# Minibinder variants against a DUF1330 protein

A lysine on a helix of the target, a DUF1330 domain-containing protein from the Terrabacteria group, lay where a central helix and the C-terminal end of a 79-residue minibinder converged. All structures and binding effects described here came from computational prediction, and none was measured in a laboratory.

Target sequence: MVHVLVTMKDNPNEPEALAEYKRRATAIRDGYGAELVLRMNVGERLVGALAEESIRLLRFPSADHVRGWLNDPRYLEIIPLREKGYERVTVTILEDIS

Starting binder: MDLFSRLFRSRRTARRMREAFESFPSREDREYAERVLRRTARQLQRRARRRSGGRRPRREEWTSFFDGWEPQDLYYLLQ

Predicted starting complex, target first:
């Protein structure tokens, strides 16, 4: 199992692209064994300035499943929607410290 | 006319969407989803009006974006 951190800030001027991206991306993601572990908004910023406004913590069976999702031809097709619908978005594989 | 009756042609579909929306786990989730839907509808209407030279678009010209949506798609907005 691997964890994936997704951080995002919606583009309020492109709600149509955001909605369509979320529909298609989530359906594809689920086919790779993804599990949503945590869904949160960024609250009060205390030290530093995180630009993103919400986060997701996902869990996948392996890093190969994560790469499979992001390289799936169906996902590649909707990357333009992602870029329009989000002002900022990151996807990062997390590793255990120990 | 409520939001779901405006976006979805079928009264049955509008009712199913409203029911899914009301089942969201929190008020914050409902408010977020509603904001996204209302902004989407406004943008679709503006685009349709521009394509018709400023004439008020027919409902079908902009609501077709929602054709084929299932209640599950409202939950996807929260993802």
């Amino acid at each position: 199992m691997v964890h994936v951190l997704v951080t995002m800030k919606d583009n309020p001027n492109e709600p149509e692209a955001l909605a369509e991206y979320k529909r298609r991306a989530t359906a594809i993601r689920d086919g790779y064994g993804a599990e949503l572990v945590l869904r949160m908004n960024v609250g009060e910023r205390l030290v530093g300035a995180l630009a993103e406004e919400s986060i997701r913590l996902l869990r996948f069976p392996s890093a190969d499943h994560v790469r499979g999702w992001l390289n799936d031809p169906r996902y590649l097709e909707i990357i333009p929607l992602r870029e329009k619908g989000y002002e900022r978005v990151t996807v990062t594989i997390l590793e255990d410290i120990s | 006319m409520d939001l779901f009756s405006r976006l979805f042609r079928s009264r049955r579909t509008a009712r199913r969407m409203r029911e899914a929306f009301e089942s969201f786990p929190s008020r914050e989730d409902r408010e977020y989803a509603e904001r996204v839907l209302r902004r989407t509808a406004r943008q679709l209407q503006r685009r349709a009006r521009r394509r018709s030279g400023g004439r008020r678009p027919r409902r079908e010209e902009w609501t077709s974006f929602f054709d084929g949506w299932e209640p599950q798609d409202l939950y996807y907005l929260l993802q």

That lysine, K22, shared its helix with P15, E16, A19, R23 and T26, while target strands supplied D10, R39 and R56. Each design was made from, and compared with, the best sequence so far, called the template.

## L77P

With L77P, the predicted association with the target deteriorated sharply. Binder L77, in helix 5, had rested against target A19 and made a backbone hydrogen bond to K22. The proline variant could not be placed reliably. Proline lacks an amide hydrogen and may have distorted the helix.

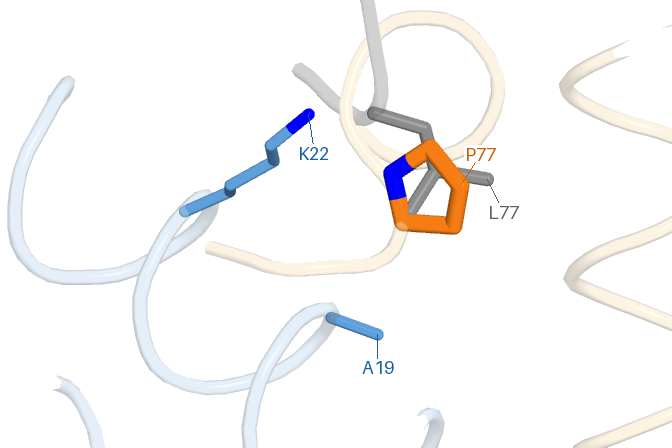
L77P overlaid on the template's pose near target A19 and K22, with the old side chain gray, the new one orange and target residues blue. Here and below, any dashes link polar atoms that lie close in one sampled model; the text follows the consensus of the predictions, so the two can differ.

## Y76D

The Y76D variant improved predicted binding and became the template. Aspartate in helix 5 lay against target R23 and T26, as tyrosine had, and a short polar group may have suited this basic patch better than a ring. Binder Q43 gained contact with target P15, although the binder's W69 contact and D73 salt bridge with target R23 were lost.

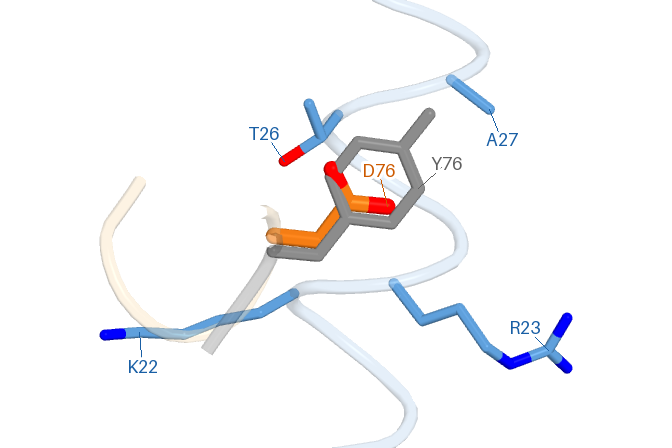
Y76D beside target K22, R23, T26 and A27.

## T40K+Q79F

T40K+Q79F was predicted to make a far looser binder. In helix 3, T40 had hydrogen-bonded to the target's P15 backbone and touched E16, while the binder's terminal Q79 had met target T26 and made a backbone hydrogen bond to R56. No dependable binding arrangement emerged, and either mutation could have been responsible.

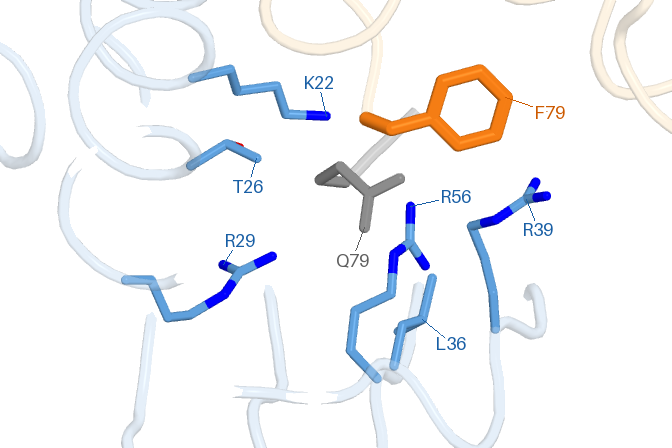
Q79F overlaid on the template's pose, with target K22, T26, R29, L36, R39 and R56.

## L77V

As a result of L77V, computed affinity fell steeply. The binder's placement became uncertain. Valine is hydrophobic but shorter than leucine and branched next to the backbone, so it may have reached target A19 poorly and favored the helix less.

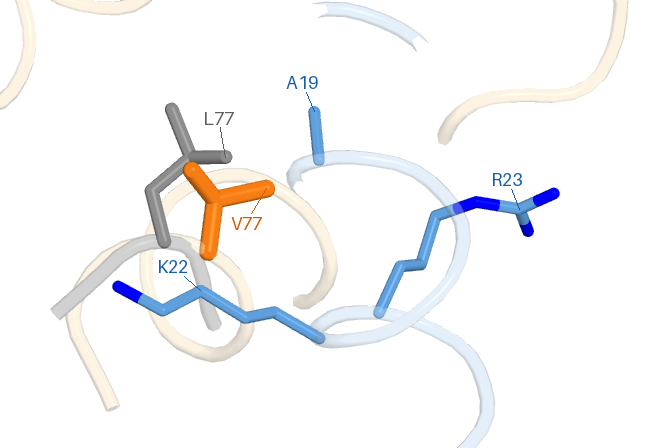
L77V with target A19, K22 and R23.

## Q43S

With Q43S, the modelled association improved greatly, and the mutation joined Y76D in the template. Glutamine in helix 3 had hydrogen-bonded to the target's N13 backbone. Serine bonded to target E16 instead and kept contact with P15. Binder E28, F65 and W69 gained contacts with target N41, A19 and R23, respectively, suggesting that the smaller residue let the binder settle more favorably.

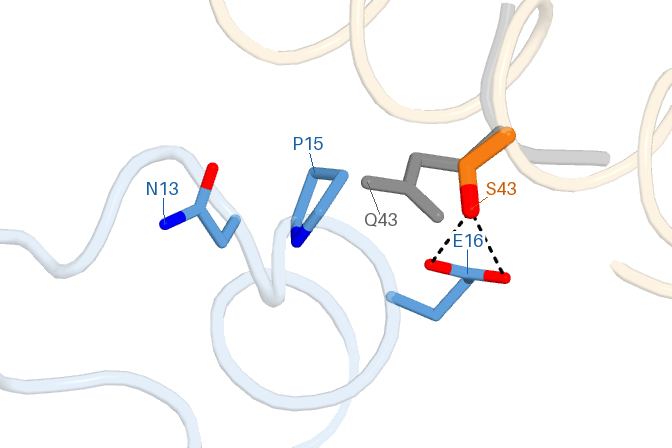
Q43S beside target N13, P15 and E16.

## V36D

The V36D variant greatly reduced predicted binding. Valine in helix 3 had only grazed target P15, L18 and A19. Aspartate formed a salt bridge with target K22 but sat near the like-charged D10, which lost its contacts with binder Y32. Repulsion and the cost of burying a charge probably outweighed the new bridge.

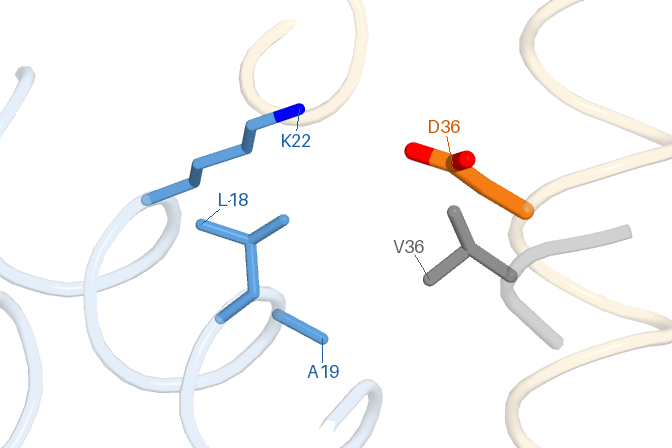
V36D with target L18, A19 and K22.

## W69S

W69S was expected to loosen binding considerably. The binder's loop tryptophan had covered target A19 and R23, whereas serine scarcely reached R23. Binder F65 also lost contact with target A19, so the large ring may have both supplied surface and supported nearby packing.

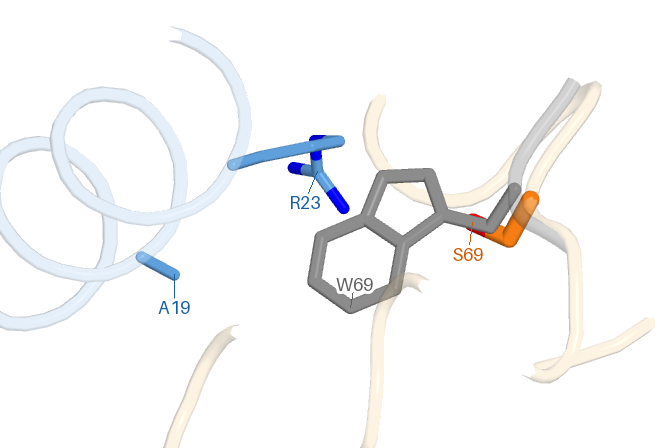
W69S beside target A19 and R23.

## L77I

As a result of L77I, predicted affinity dropped sharply. Isoleucine preserved the backbone hydrogen bond to target K22 but lost leucine's packing against A19 and K22. Binder F65 and W69 also parted from target A19. Because the two residues are isomers, side-chain shape appeared to matter beyond hydrophobicity.

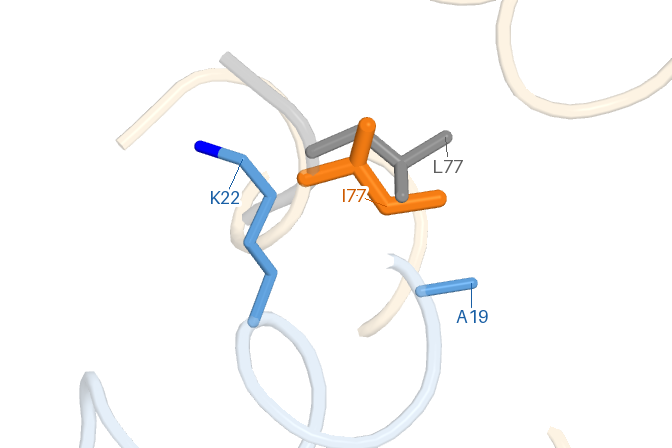
L77I with target A19 and K22.

## D29Q+D76E

With D29Q+D76E, the computed association weakened severely. Neutral glutamine in helix 3 gave up the salt bridge from binder D29 to target R39. The longer glutamate at 76 added contact with target R23 and a hydrogen bond to T26, while binder Q79 lost its bond to target R29. The missing bridge was a plausible cause, but neither mutation was tested alone.

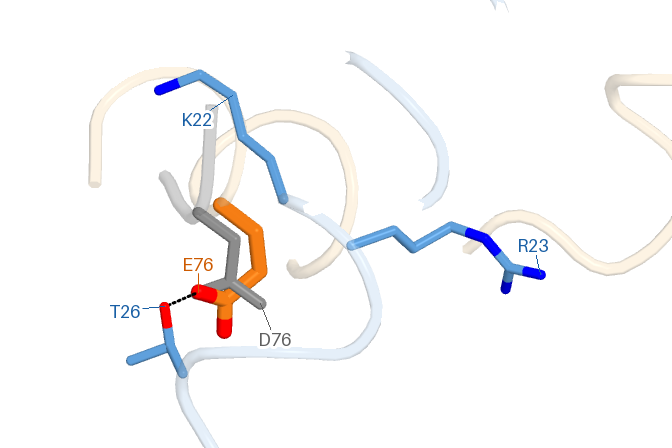
D76E beside target K22, R23 and T26.

## L77Y

The L77Y variant bound far less well than the template in the prediction. No credible pose was obtained, leaving no new contacts to interpret. The aromatic ring may have fitted poorly where leucine had nestled against target A19 and K22.

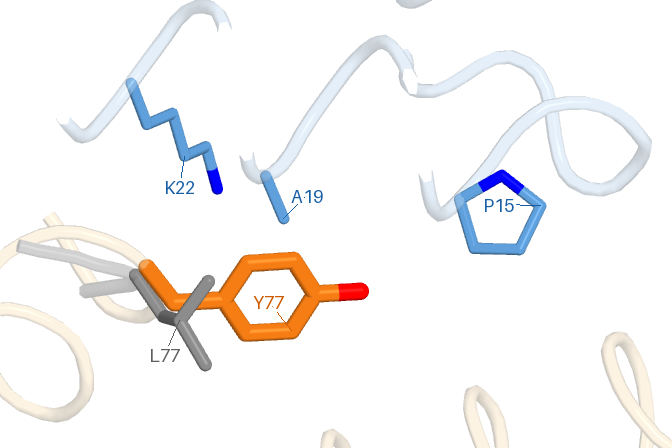
L77Y with target P15, A19 and K22.

## F65H

F65H was modelled as a much looser binder. Phenylalanine in helix 4 had leaned on target E16 and A19, but the smaller, more polar histidine kept no stable target contact. Binder W69 also left target A19, consistent with disruption of a shared nonpolar cluster.

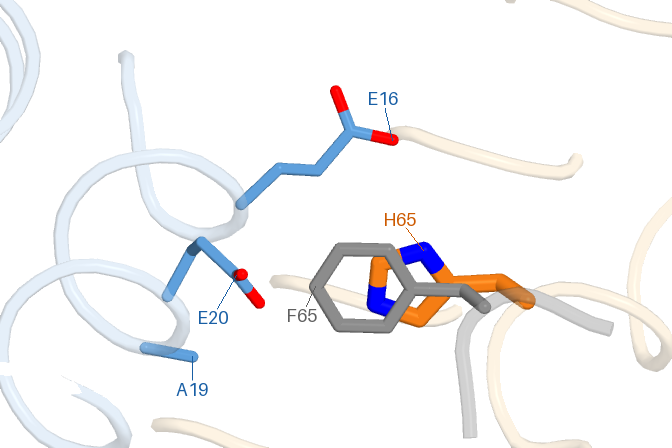
F65H near target E16, A19 and E20.

## E28L+L78Y

As a result of E28L+L78Y, computed affinity decreased. Leucine in helix 3 could not replace the hydrogen bond from binder E28 to target N41. Tyrosine in helix 5 retained the backbone bond to target R39 but lost that to R56. Either loss could have contributed.

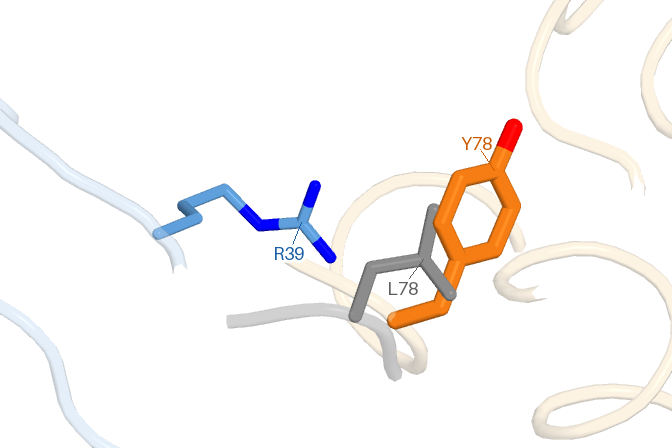
L78Y beside target R39.

## R39L+D76N

With R39L+D76N, the predicted association improved, and both mutations entered the template. Leucine in binder helix 3 lay against target P15 as arginine had, plausibly a better match for that nonpolar ring. Asparagine at 76 exchanged contact with target T26 for a hydrogen bond to the R23 backbone. Binder Y32 gained packing against target K22, while binder R47 lost its salt bridge to target E14. The gain could not be assigned to one mutation.

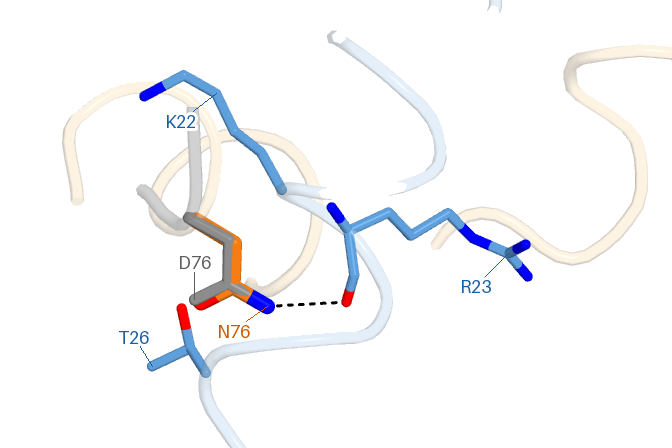
D76N with target K22, R23 and T26.

## L77D+L78D

The L77D+L78D variant reduced modelled binding drastically and had no reliable placement. The leucines had made backbone hydrogen bonds to target K22, R39 and R56. Although those partners are basic, adjacent aspartates probably sacrificed nonpolar packing and destabilized helix 5.

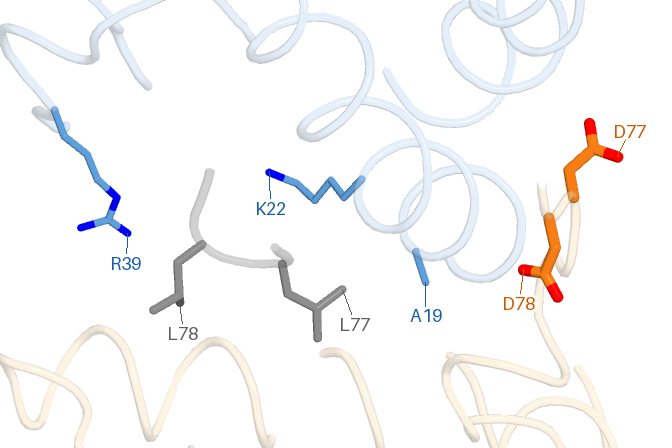
L77D+L78D overlaid on the template's pose, with target A19, K22 and R39.

## V36W+L77Y

V36W+L77Y was predicted to bind far more loosely. Tryptophan spread across target D10, N11, P12, P15 and L18, and tyrosine here kept the contacts of binder L77. However, binder Y32 lost packing against target D10 and K22, and binder T40 lost its bond to target P15, suggesting crowding. L77Y had already fared badly alone, so the tryptophan's own effect remained unclear.

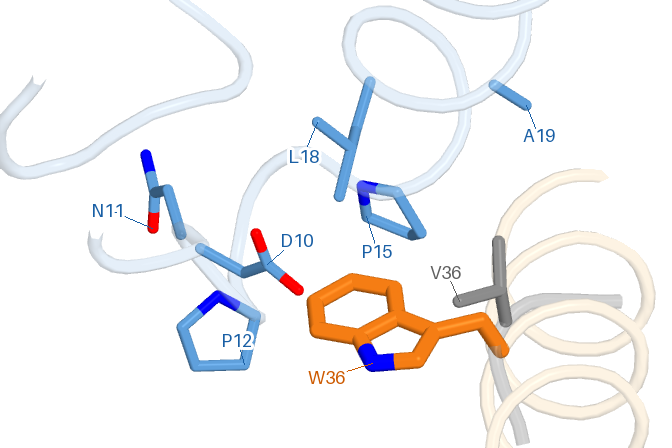
V36W among target D10, N11, P12, P15, L18 and A19.

## L44F

As a result of L44F, expected affinity decreased. Both residues touched target E16 from helix 3, and binder T40 and W69 gained packing against target P15 and A19, respectively. The contacts did not explain the decline.

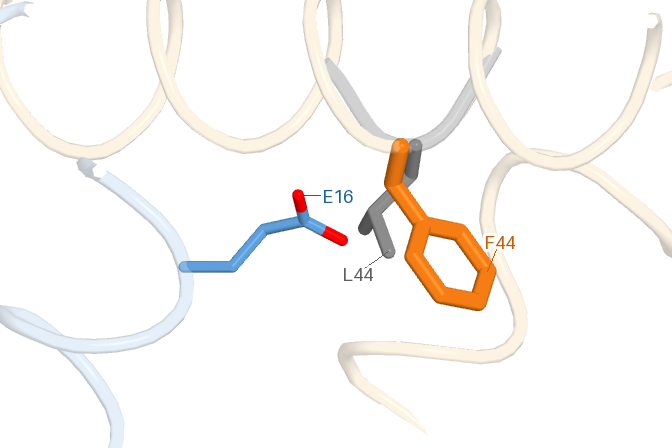
L44F beside target E16.

## G68E

With G68E, the modelled association held about level, and the template was retained. The loop glycine had made no lasting target contact, and glutamate only brushed target R23. No salt bridge formed, perhaps because the position was too peripheral.

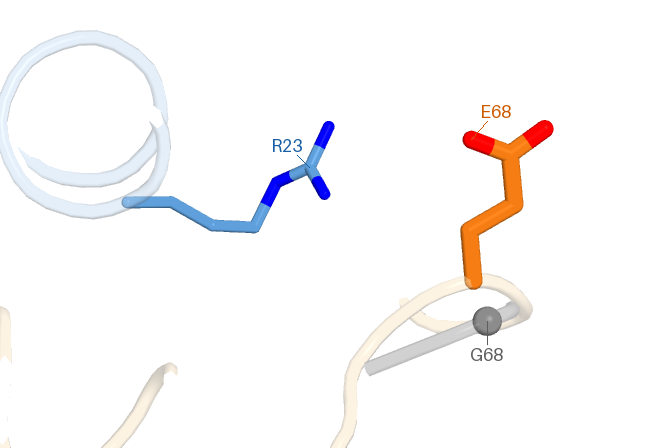
G68E near target R23.

## S43T+L78M

The S43T+L78M variant reduced predicted binding. Threonine stayed against target P15 but lost serine's packing and hydrogen bond with E16, possibly because of its extra methyl group. Methionine at 78 lost the backbone bond to target R56, and binder Q79 lost bonds to target K22 and R29. The two mutations' effects were not separated.

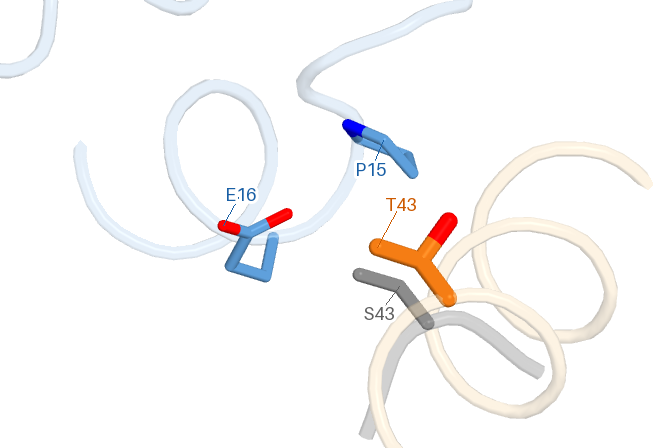
S43T with target P15 and E16.

## The final design and the target's preferences

The best design carried R39L+Q43S+Y76N, with position 76 reached by way of aspartate. It ranked far above the start in predicted binding, and its interface was modelled with confidence.

Final binder: MDLFSRLFRSRRTARRMREAFESFPSREDREYAERVLRLTARSLQRRARRRSGGRRPRREEWTSFFDGWEPQDLYNLLQ

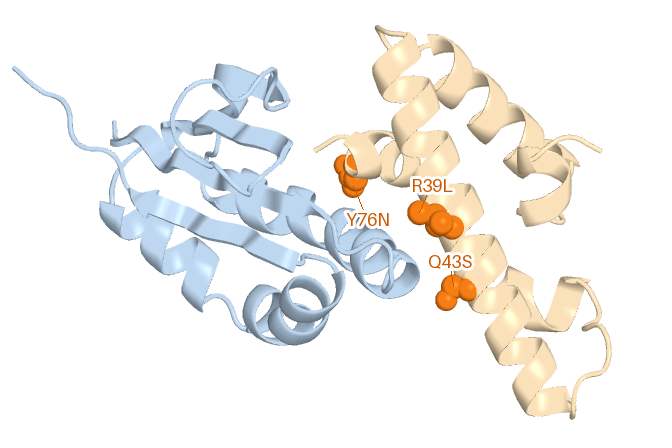
The final complex, with the target pale blue, the binder pale orange and side chains that differ from the start as orange spheres.

The predictions favored well-fitted nonpolar cover for the target helix: binder L77 against target A19 and K22, binder F65 against target E16, and binder W69 against target R23. Every replacement tried at these positions was heavily penalized, even isoleucine at 77. Near target P15 and E16, they favored a small hydrogen-bonding serine at binder position 43, accompanied by T40 and leucines at 39 and 44. Short polar residues, aspartate or asparagine, suited position 76.

The best design also kept a polar network, with binder D29 paired with target R39, binder Y32 bonded to target D10, and backbone bonds from binder L78 and Q79 to the target's strand arginines. Support for these was less direct, since Y32 was never mutated and the others changed only in pairs. The predictions argued against an acid at binder position 36, near target D10, and against proline or paired acids at 77 and 78. Added bulk at 36, 44, 78 or 79 appeared only in poorer designs, even where it created new contacts.